The binding site on intraflagellar transport protein 25 homolog poses a problem of mixed chemistry. It is built largely from loops, with aromatic side chains lying among charged groups and exposed backbone. A binder has to cover the nonpolar surface without stripping polar groups of water and leaving them unpaired. The binder here is a helical minibinder of 67 residues.

Target sequence: MFLIIQPKLSERMKSTDLCLSSEGTEVILATSSDEKYPPENIIDGSSETFWTTTGMFPQEFIINFHKCVKISKLTIQCYLVRSLRIEKSLSKDPVDFEECVEKDLQYTEGALQTEEFSLPEFQATYLRFIIKSAFDHFVSVHTVMAEGLVDNI

Starting binder: QSPLERHDQFAQDFVDGLTPEQKAEYDELSRANKAVMARAAARGGFTPAEDRESQELLAAIAKLPDQ

The predicted pose of the binder on its target:
């Protein structure tokens, strides 16, 4: 009697944060940076660290997942951000971005801004975050999180 | 030190790195922007003109170290 073991052809893994550097995700562009507060702090999973801008607005950063992911929720923790745009791309290169979020944020002195966006599921290899304006001459971004699925095949 | 305390220290380090002439300009620009923000707060929001004015003032502040 032969036991036939069929390999699993596809298994999707839900991830609570696709934006972690431990998941192979990388910040491939930031339009300004301070050595003490580099853009890698956005994806280290800690709200205790942050990236800070050092130039004129708009400012942006681009996240590369290095794989195709399916996203249903985005979260950002930041400070002094006023106008935010988030774009997505499924291209091989960081081009052909399409808008998925545009929002003017509220800010309270002494409190981090936490914004959560539940979205219709979309595929992406890149995310682009554009800080169009701010409440001061610089902002900080503490975390970005993306909840979704990763194909294991 | 909390992340907002480190943020505040970063803001202070920016000012401390300015020359005396740049600090005087920073004070004028910052005062002007605070006045725009106070008018917007009293109204319950920014007009498009106030938005542009605040963005221009903040851009001028950001350029001060480049002098």
């Amino acid at each position: 009697m032969f036991l036939i073991i069929q390999p699993k052809l596809s298994e999707r893994m839900k991830s609570t944060d696709l934006c972690l550097s431990s998941e192979g995700t990388e910040v491939i562009l930031a339009t300004s940076s301070d050595e003490k507060y580099p853009p890698e702090n956005i994806i280290d999973g800690s709200s205790e660290t942050f990236w800070t801008t050092t130039g004129m607005f708009p400012q942006e950063f681009i996240i590369n997942f290095h794989k195709c992911v399916k996203i249903s929720k985005l979260t950002i923790q930041c400070y002094l951000v006023r106008s935010l745009r988030i774009e997505k791309s499924l291209s091989k290169d960081p081009v052909d971005f399409e808008e998925c979020v545009e929002k003017d944020l509220q800010y309270t002195e002494g409190a981090l801004q936490t914004e959560e966006f539940s979205l219709p599921e979309f595929q992406a290899t890149y995310l682009r975050f554009i800080i169009k304006s701010a409440f001061d001459h610089f902002v900080s971004v503490h975390t970005v999180m993306a909840e979704g699925l990763v194909d294991n095949i | 030190q909390s992340p907002l305390e480190r943020h505040d220290q970063f803001a202070q380090d920016f000012v401390d790195g300015l020359t005396p002439e740049q600090k005087a300009e920073y004070d004028e620009l910052s005062r002007a922007n605070k006045a725009v923000m106070a008018r917007a707060a009293a109204r319950g929001g920014f007009t498009p003109a106030e938005d542009r004015e605040s963005q221009e003032l903040l851009a001028a502040i950001a350029k001060l170290p480049d002098q």

All structures and outcomes are computed, so they describe the predicted quality of an interface and rest on no experiment. Each trial makes one or more substitutions in the parent, the best design up to that point. Substitutions always refer to the binder.

## Trial 1: A62N/L63 region

A62N/K63L, in helix 3, raises predicted affinity. Binder A62 only grazes target M56 and H137, whereas N62 rests against M56 and hydrogen bonds to the H137 backbone. Position 63 touches target M56 as either lysine or leucine, but leucine offers that nonpolar side chain an uncharged neighbour. Elsewhere, binder N33 gains a hydrogen bond to the backbone of target F135. Either substitution could account for the gain, and both are carried forward.

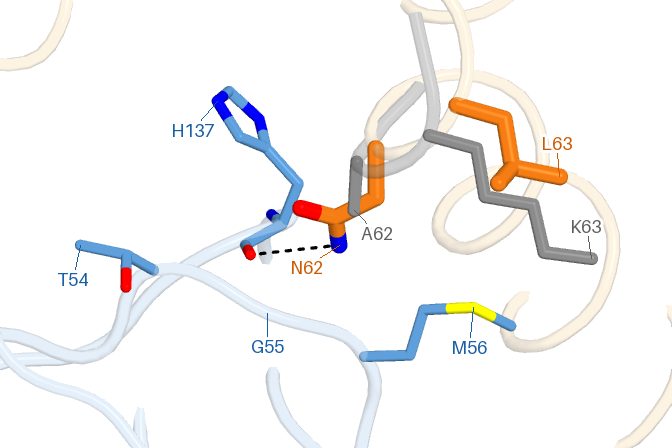
A62N/K63L beside target T54, G55, M56 and H137, with old side chains in gray, new ones in orange and target residues in blue. Dashes in these pictures mark polar contacts in a single prediction; some don't hold up in repeat predictions, and the text doesn't count them.

## Trial 2: L58A

L58A is inferior by the score. In the parent, this helix 3 leucine lies across target D136 and H137, while alanine reaches only H137. Binder A59 picks up a contact with target M56, but that apparently does not make up for the thinner coverage of the loop. L58 stays.

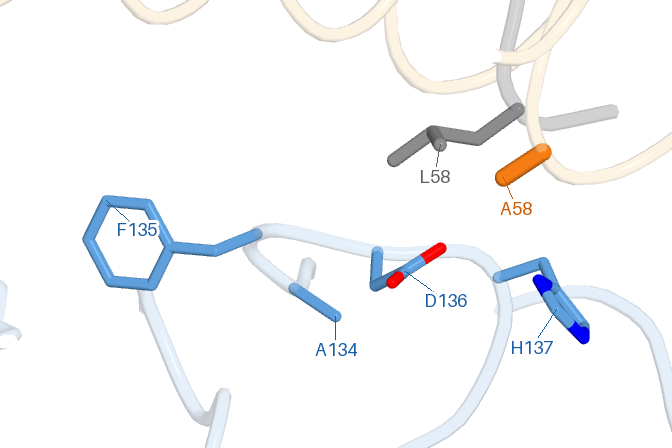
L58A with target A134, F135, D136 and H137.

## Trial 3: R6I/I61L

Predicted affinity falls sharply with R6I/I61L. Binder R6, in helix 1, hydrogen bonds to the backbone of target E48 and lies against target F50. Isoleucine keeps the F50 contact and adds target Y37, but its side chain cannot donate a hydrogen bond. In helix 3, position 61 touches target H137 before and after. The lost bond is a plausible cause, although the substitutions are not tested separately. Neither is kept.

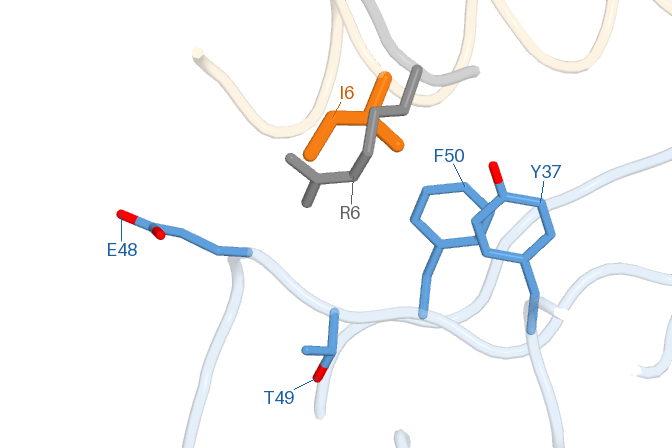
R6I with target Y37, E48, T49 and F50.

## Trial 4: L58F

The calculation disfavors L58F. The ring retains leucine's contacts with target D136 and H137 and extends to target F57 and F135. At the same time, target F135 loses its backbone hydrogen bond with binder N33 and its contact with binder F46, which suggests that the larger residue disturbs its neighbours. With alanine also inferior, leucine appears to be a good size for this space, and it is retained.

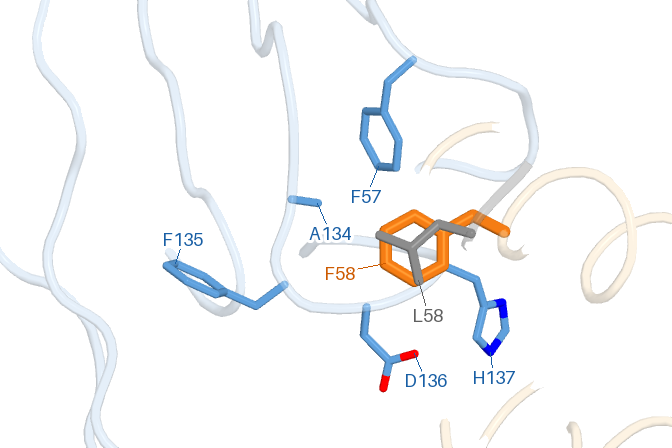
L58F among target F57, F135, D136 and H137.

## Trial 5: Y26T

Y26T leaves predicted affinity essentially unchanged. The helix 2 tyrosine only brushes target H137, and threonine has no lasting contact with the target. Some helix 1 contacts shift, with no evident net effect. The ring seems to contribute little, and the parent keeps Y26.

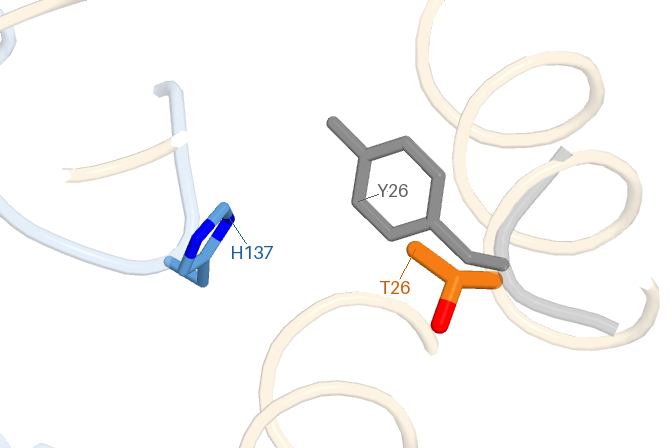
Y26T and target H137.

## Trial 6: F14T

F14T is expected to reduce affinity greatly. From helix 1, F14 leans on target H137, while the short, polar threonine makes no stable contact. Binder P3 also loses touch with target F50. The size of the penalty suggests that the phenyl ring is an important cover for the histidine, and a β-branched residue may also suit the helix less well. F14 remains.

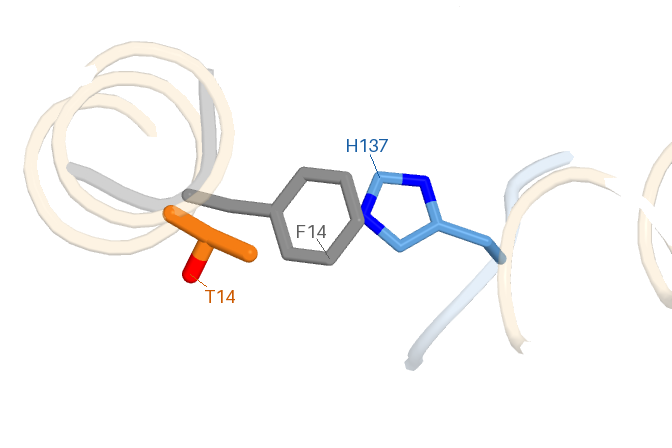
F14T and target H137.

## Trial 7: M37N

M37N, in helix 2, is superior by the score. Methionine makes a packing contact with target F135, and asparagine replaces it with a hydrogen bond to that residue's backbone. Loop backbone groups often lack partners within their own protein, so satisfying one with a short amide probably repays the lost packing. N37 joins the parent.

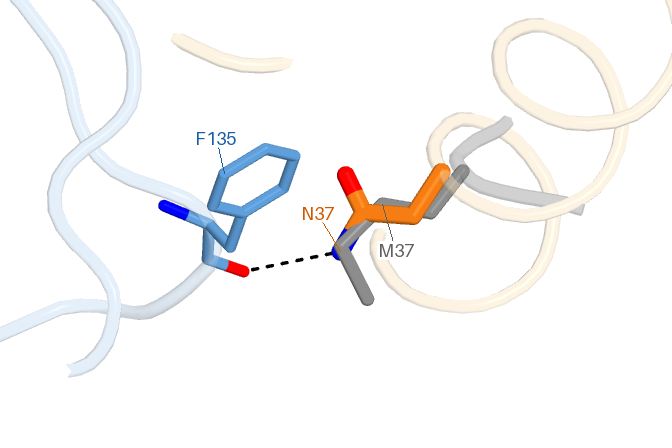
M37N next to target F135.

## Trial 8: L4M

Predicted affinity rises with L4M. Near the start of helix 1, leucine contacts target Y79, G110, A111 and L112, and methionine keeps all of these except A111. Nearby, binder R6 gains a salt bridge with target E48, binder P3 reaches target H142 and binder H7 meets target F50, although binder A11 leaves target F138. The flexible, unbranched side chain may let the helix settle more comfortably. M4 is carried forward.

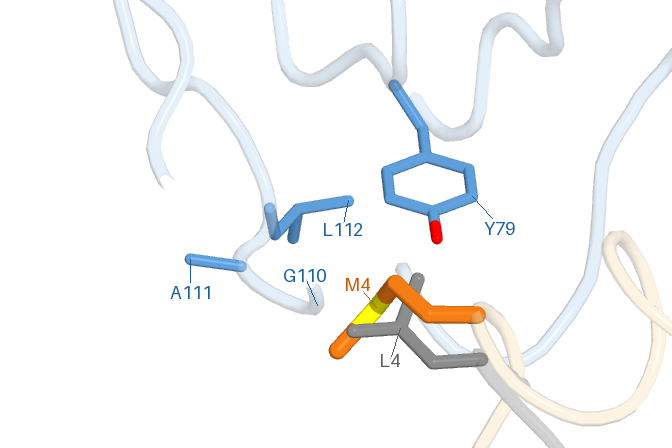
L4M with target Y79, G110, A111 and L112.

## Trial 9: N37M/N62L

N37M/N62L is disfavored by the calculation. Binder position 37 goes back to packing against target F135 and gives up the backbone hydrogen bond. Binder N62 touches target G55 and M56 and bonds to the H137 backbone, whereas leucine simply sits against target M56, H137 and F138. Both substitutions thus trade a backbone partner for nonpolar contact. Trial 7 implicates N37M, but the share due to N62L is unknown. Both asparagines stay.

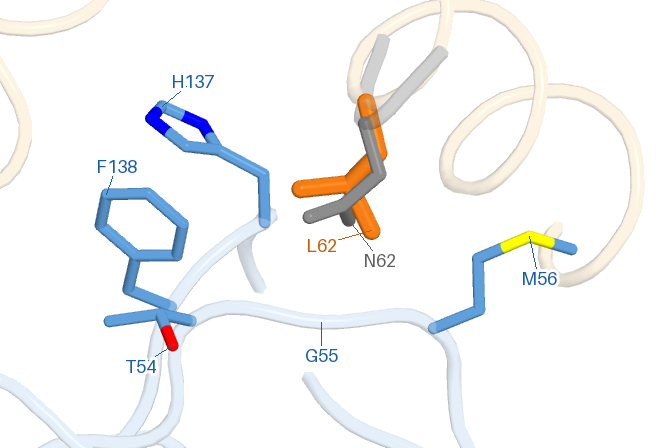
N62L with target G55, M56, H137 and F138.

## Trial 10: M4F

M4F lowers predicted affinity. Phenylalanine keeps methionine's contacts with target Y79, G110 and L112 and adds A111. However, binder R6 loses its salt bridge with target E48, and binder H7 loses its bond to the target F138 backbone and its contact with V139. A rigid ring may push helix 1 away from its preferred seating. The parent retains M4.

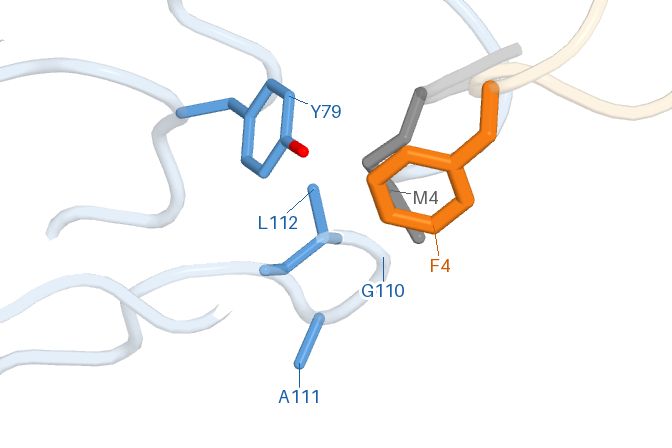
M4F with target Y79, G110, A111 and L112.

## Trial 11: M4I/D27K

M4I/D27K is about level with the parent by the score. Isoleucine covers the same target residues as methionine, plus A111. Position 27, in helix 2, makes no persistent target contact with either charge. Isoleucine therefore seems tolerated, at least alongside D27K. The contacts do not explain why it should fare differently from leucine, which touches the same residues. Neither substitution is adopted.

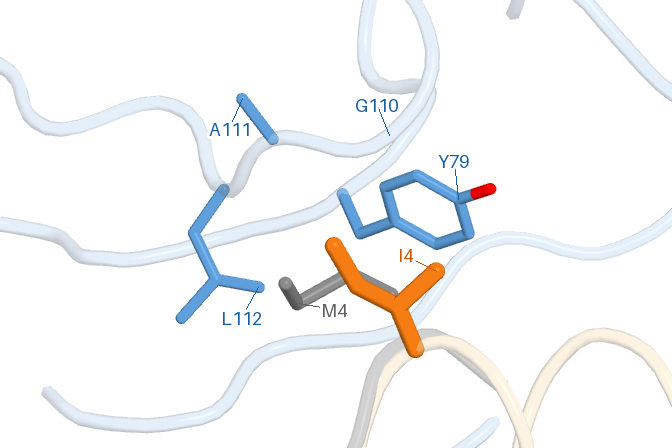
M4I with target Y79, G110, A111 and L112.

## Trial 12: F10E

F10E is far inferior by the score. In helix 1, F10 spans target D34, Y37, T52, T54 and F138. Glutamate still touches target Y37 and F138, and it forms a hydrogen bond with Y37 and a salt bridge with target K36. But it abandons the threonines and brings a negative charge close to target D34, while binder D8 loses its hold on target Y79. Repulsion and lost packing probably outweigh the new polar bonds. F10 is kept.

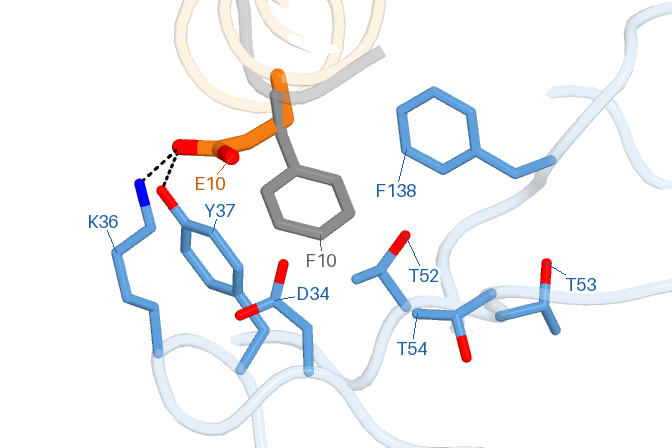
F10E among target D34, K36, Y37, T52, T54 and F138.

## Trial 13: H7L

H7L makes no appreciable difference to predicted affinity. This helix 1 histidine contacts target F50, Y79, L80, F138, V139 and S140, with hydrogen bonds to S140 and the F138 backbone. Leucine keeps only the packing with F50, Y79 and S140. The salt bridge from binder R6 to target E48 and the hydrogen bond from binder D8 to target Y79 also disappear. The contacts do not explain the neutral result, though leucine may be cheaper to remove from water. H7 stays in the parent.

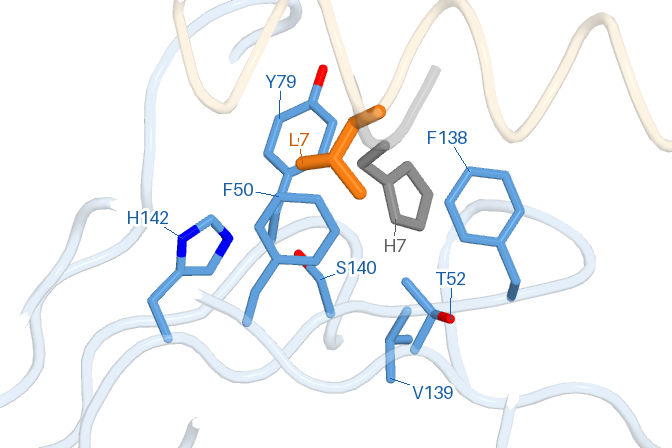
H7L among target F50, Y79, F138, V139 and S140.

## Trial 14: D8T

D8T is expected to reduce affinity. The helix 1 aspartate lies against target Y79 and hydrogen bonds to it, whereas threonine makes no sustained contact. Binder M4 also loses target L112, and binder R6 loses its salt bridge with target E48. Since the Y79 bond and the salt bridge vanish without penalty in trial 13, lost packing or threonine's poor fit to a helix may contribute here. D8 is retained.

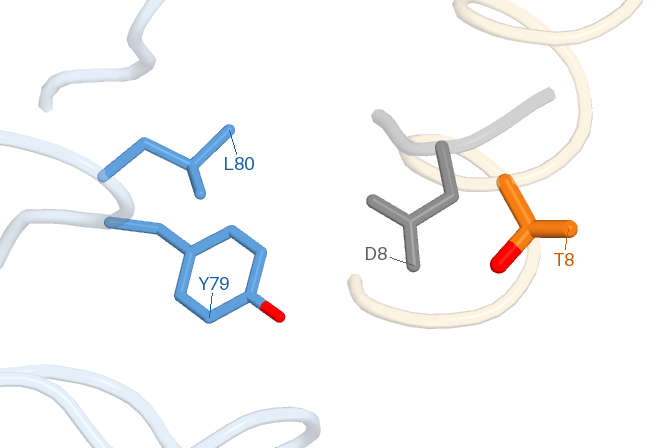
D8T beside target Y79 and L80.

## Trial 15: R6K/Y26R

With R6K/Y26R, predicted affinity falls. Lysine preserves the positive charge and the contact with target F50, but makes neither the salt bridge nor the backbone hydrogen bond with target E48. R26 lacks the tyrosine's glancing contact with target H137, and the backbone of binder A11 loses its bond to that histidine. Given the neutral Y26T result, the loss of the guanidinium group at position 6 is the likelier cause, though R6K is not isolated. The parent is unchanged.

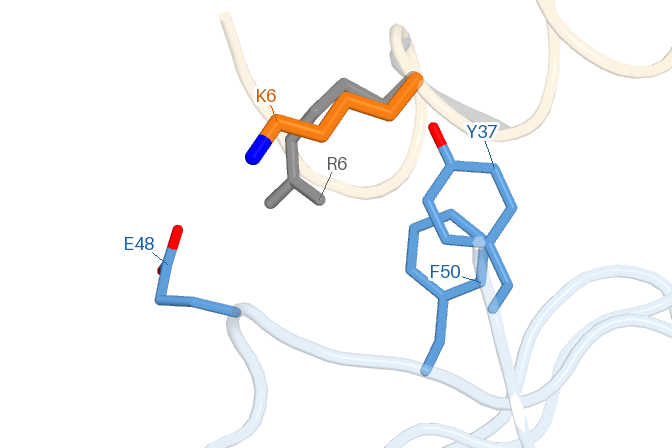
R6K with target Y37, E48 and F50.

## Trial 16: S54T

The calculation is indifferent to S54T. In helix 3, serine scarcely reaches target A134, while threonine hydrogen bonds to target R82. That arginine already pairs with binder D51, so another polar partner may add little. S54 stays.

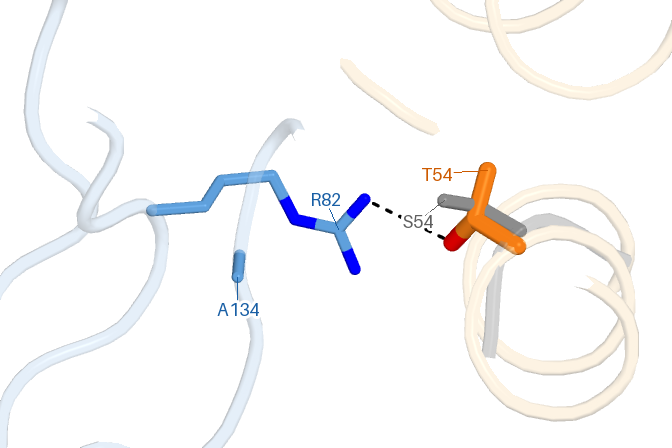
S54T with target R82 and A134.

## Trial 17: F10L/A11L

F10L/A11L, in helix 1, is disfavored by the calculation. L10 keeps target Y37 and T52 and adds F50, but loses D34, T54 and F138. L11 packs against target D136, H137 and F138, without the backbone hydrogen bond that A11 makes to H137. Reduced coverage at position 10, crowding at position 11, or both could be responsible. Neither substitution is kept.

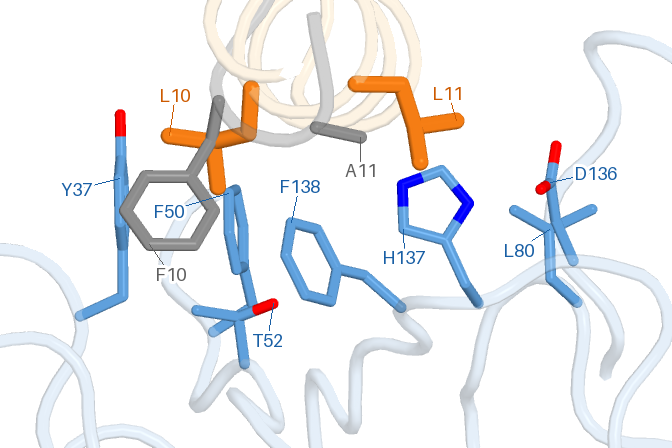
F10L/A11L with target Y37, F50, T52, D136, H137 and F138.

## The best design

The best design carries L4M/M37N/A62N/K63L, from trials 1, 7 and 8. It is far superior to the start by the score, and its interface is predicted with confidence.

Final binder: QSPMERHDQFAQDFVDGLTPEQKAEYDELSRANKAVNARAAARGGFTPAEDRESQELLAAINLLPDQ

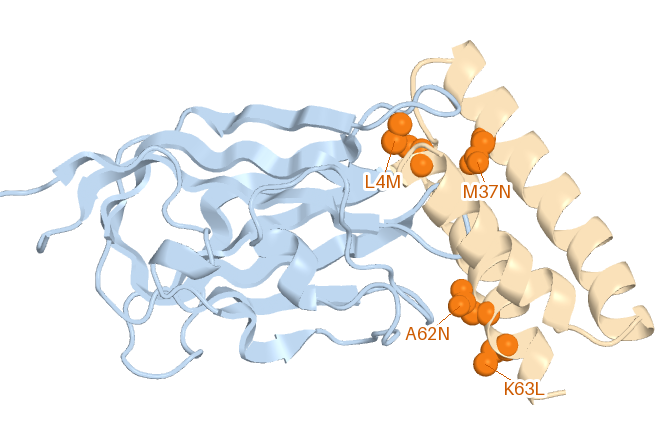
The whole final complex, with the target in pale blue, the binder in pale orange and the side chains of L4M/M37N/A62N/K63L as orange spheres.

## What this target wants

The predictions favor aromatic anchors on binder helix 1, with F10 over target Y37, T52 and F138, and F14 against target H137 and F138. Around them, they favor methionine at binder position 4 (isoleucine also appears acceptable) and aspartate at position 8, both facing target Y79. Arginine appears preferred at position 6, opposite target E48, although it is only replaced in paired substitutions.

Along the target loop from F135 to H137, the calculation favors short amides that bond to backbone. The evidence is direct for binder N37, while N33 and N62 show the same pattern without being tested alone. Binder position 58 is best served by the mid-sized leucine, and L63 against target M56 is favored together with N62. Binder positions 7, 26, 27 and 54 each tolerate a substitution with little predicted effect.

The changes to avoid, by these predictions, are a negative charge at binder position 10 near target D34, a small polar residue at 14, threonine at 8, truncation at 58, and a bulky ring at 4 or 58, where extra contacts come at the expense of neighbouring hydrogen bonds.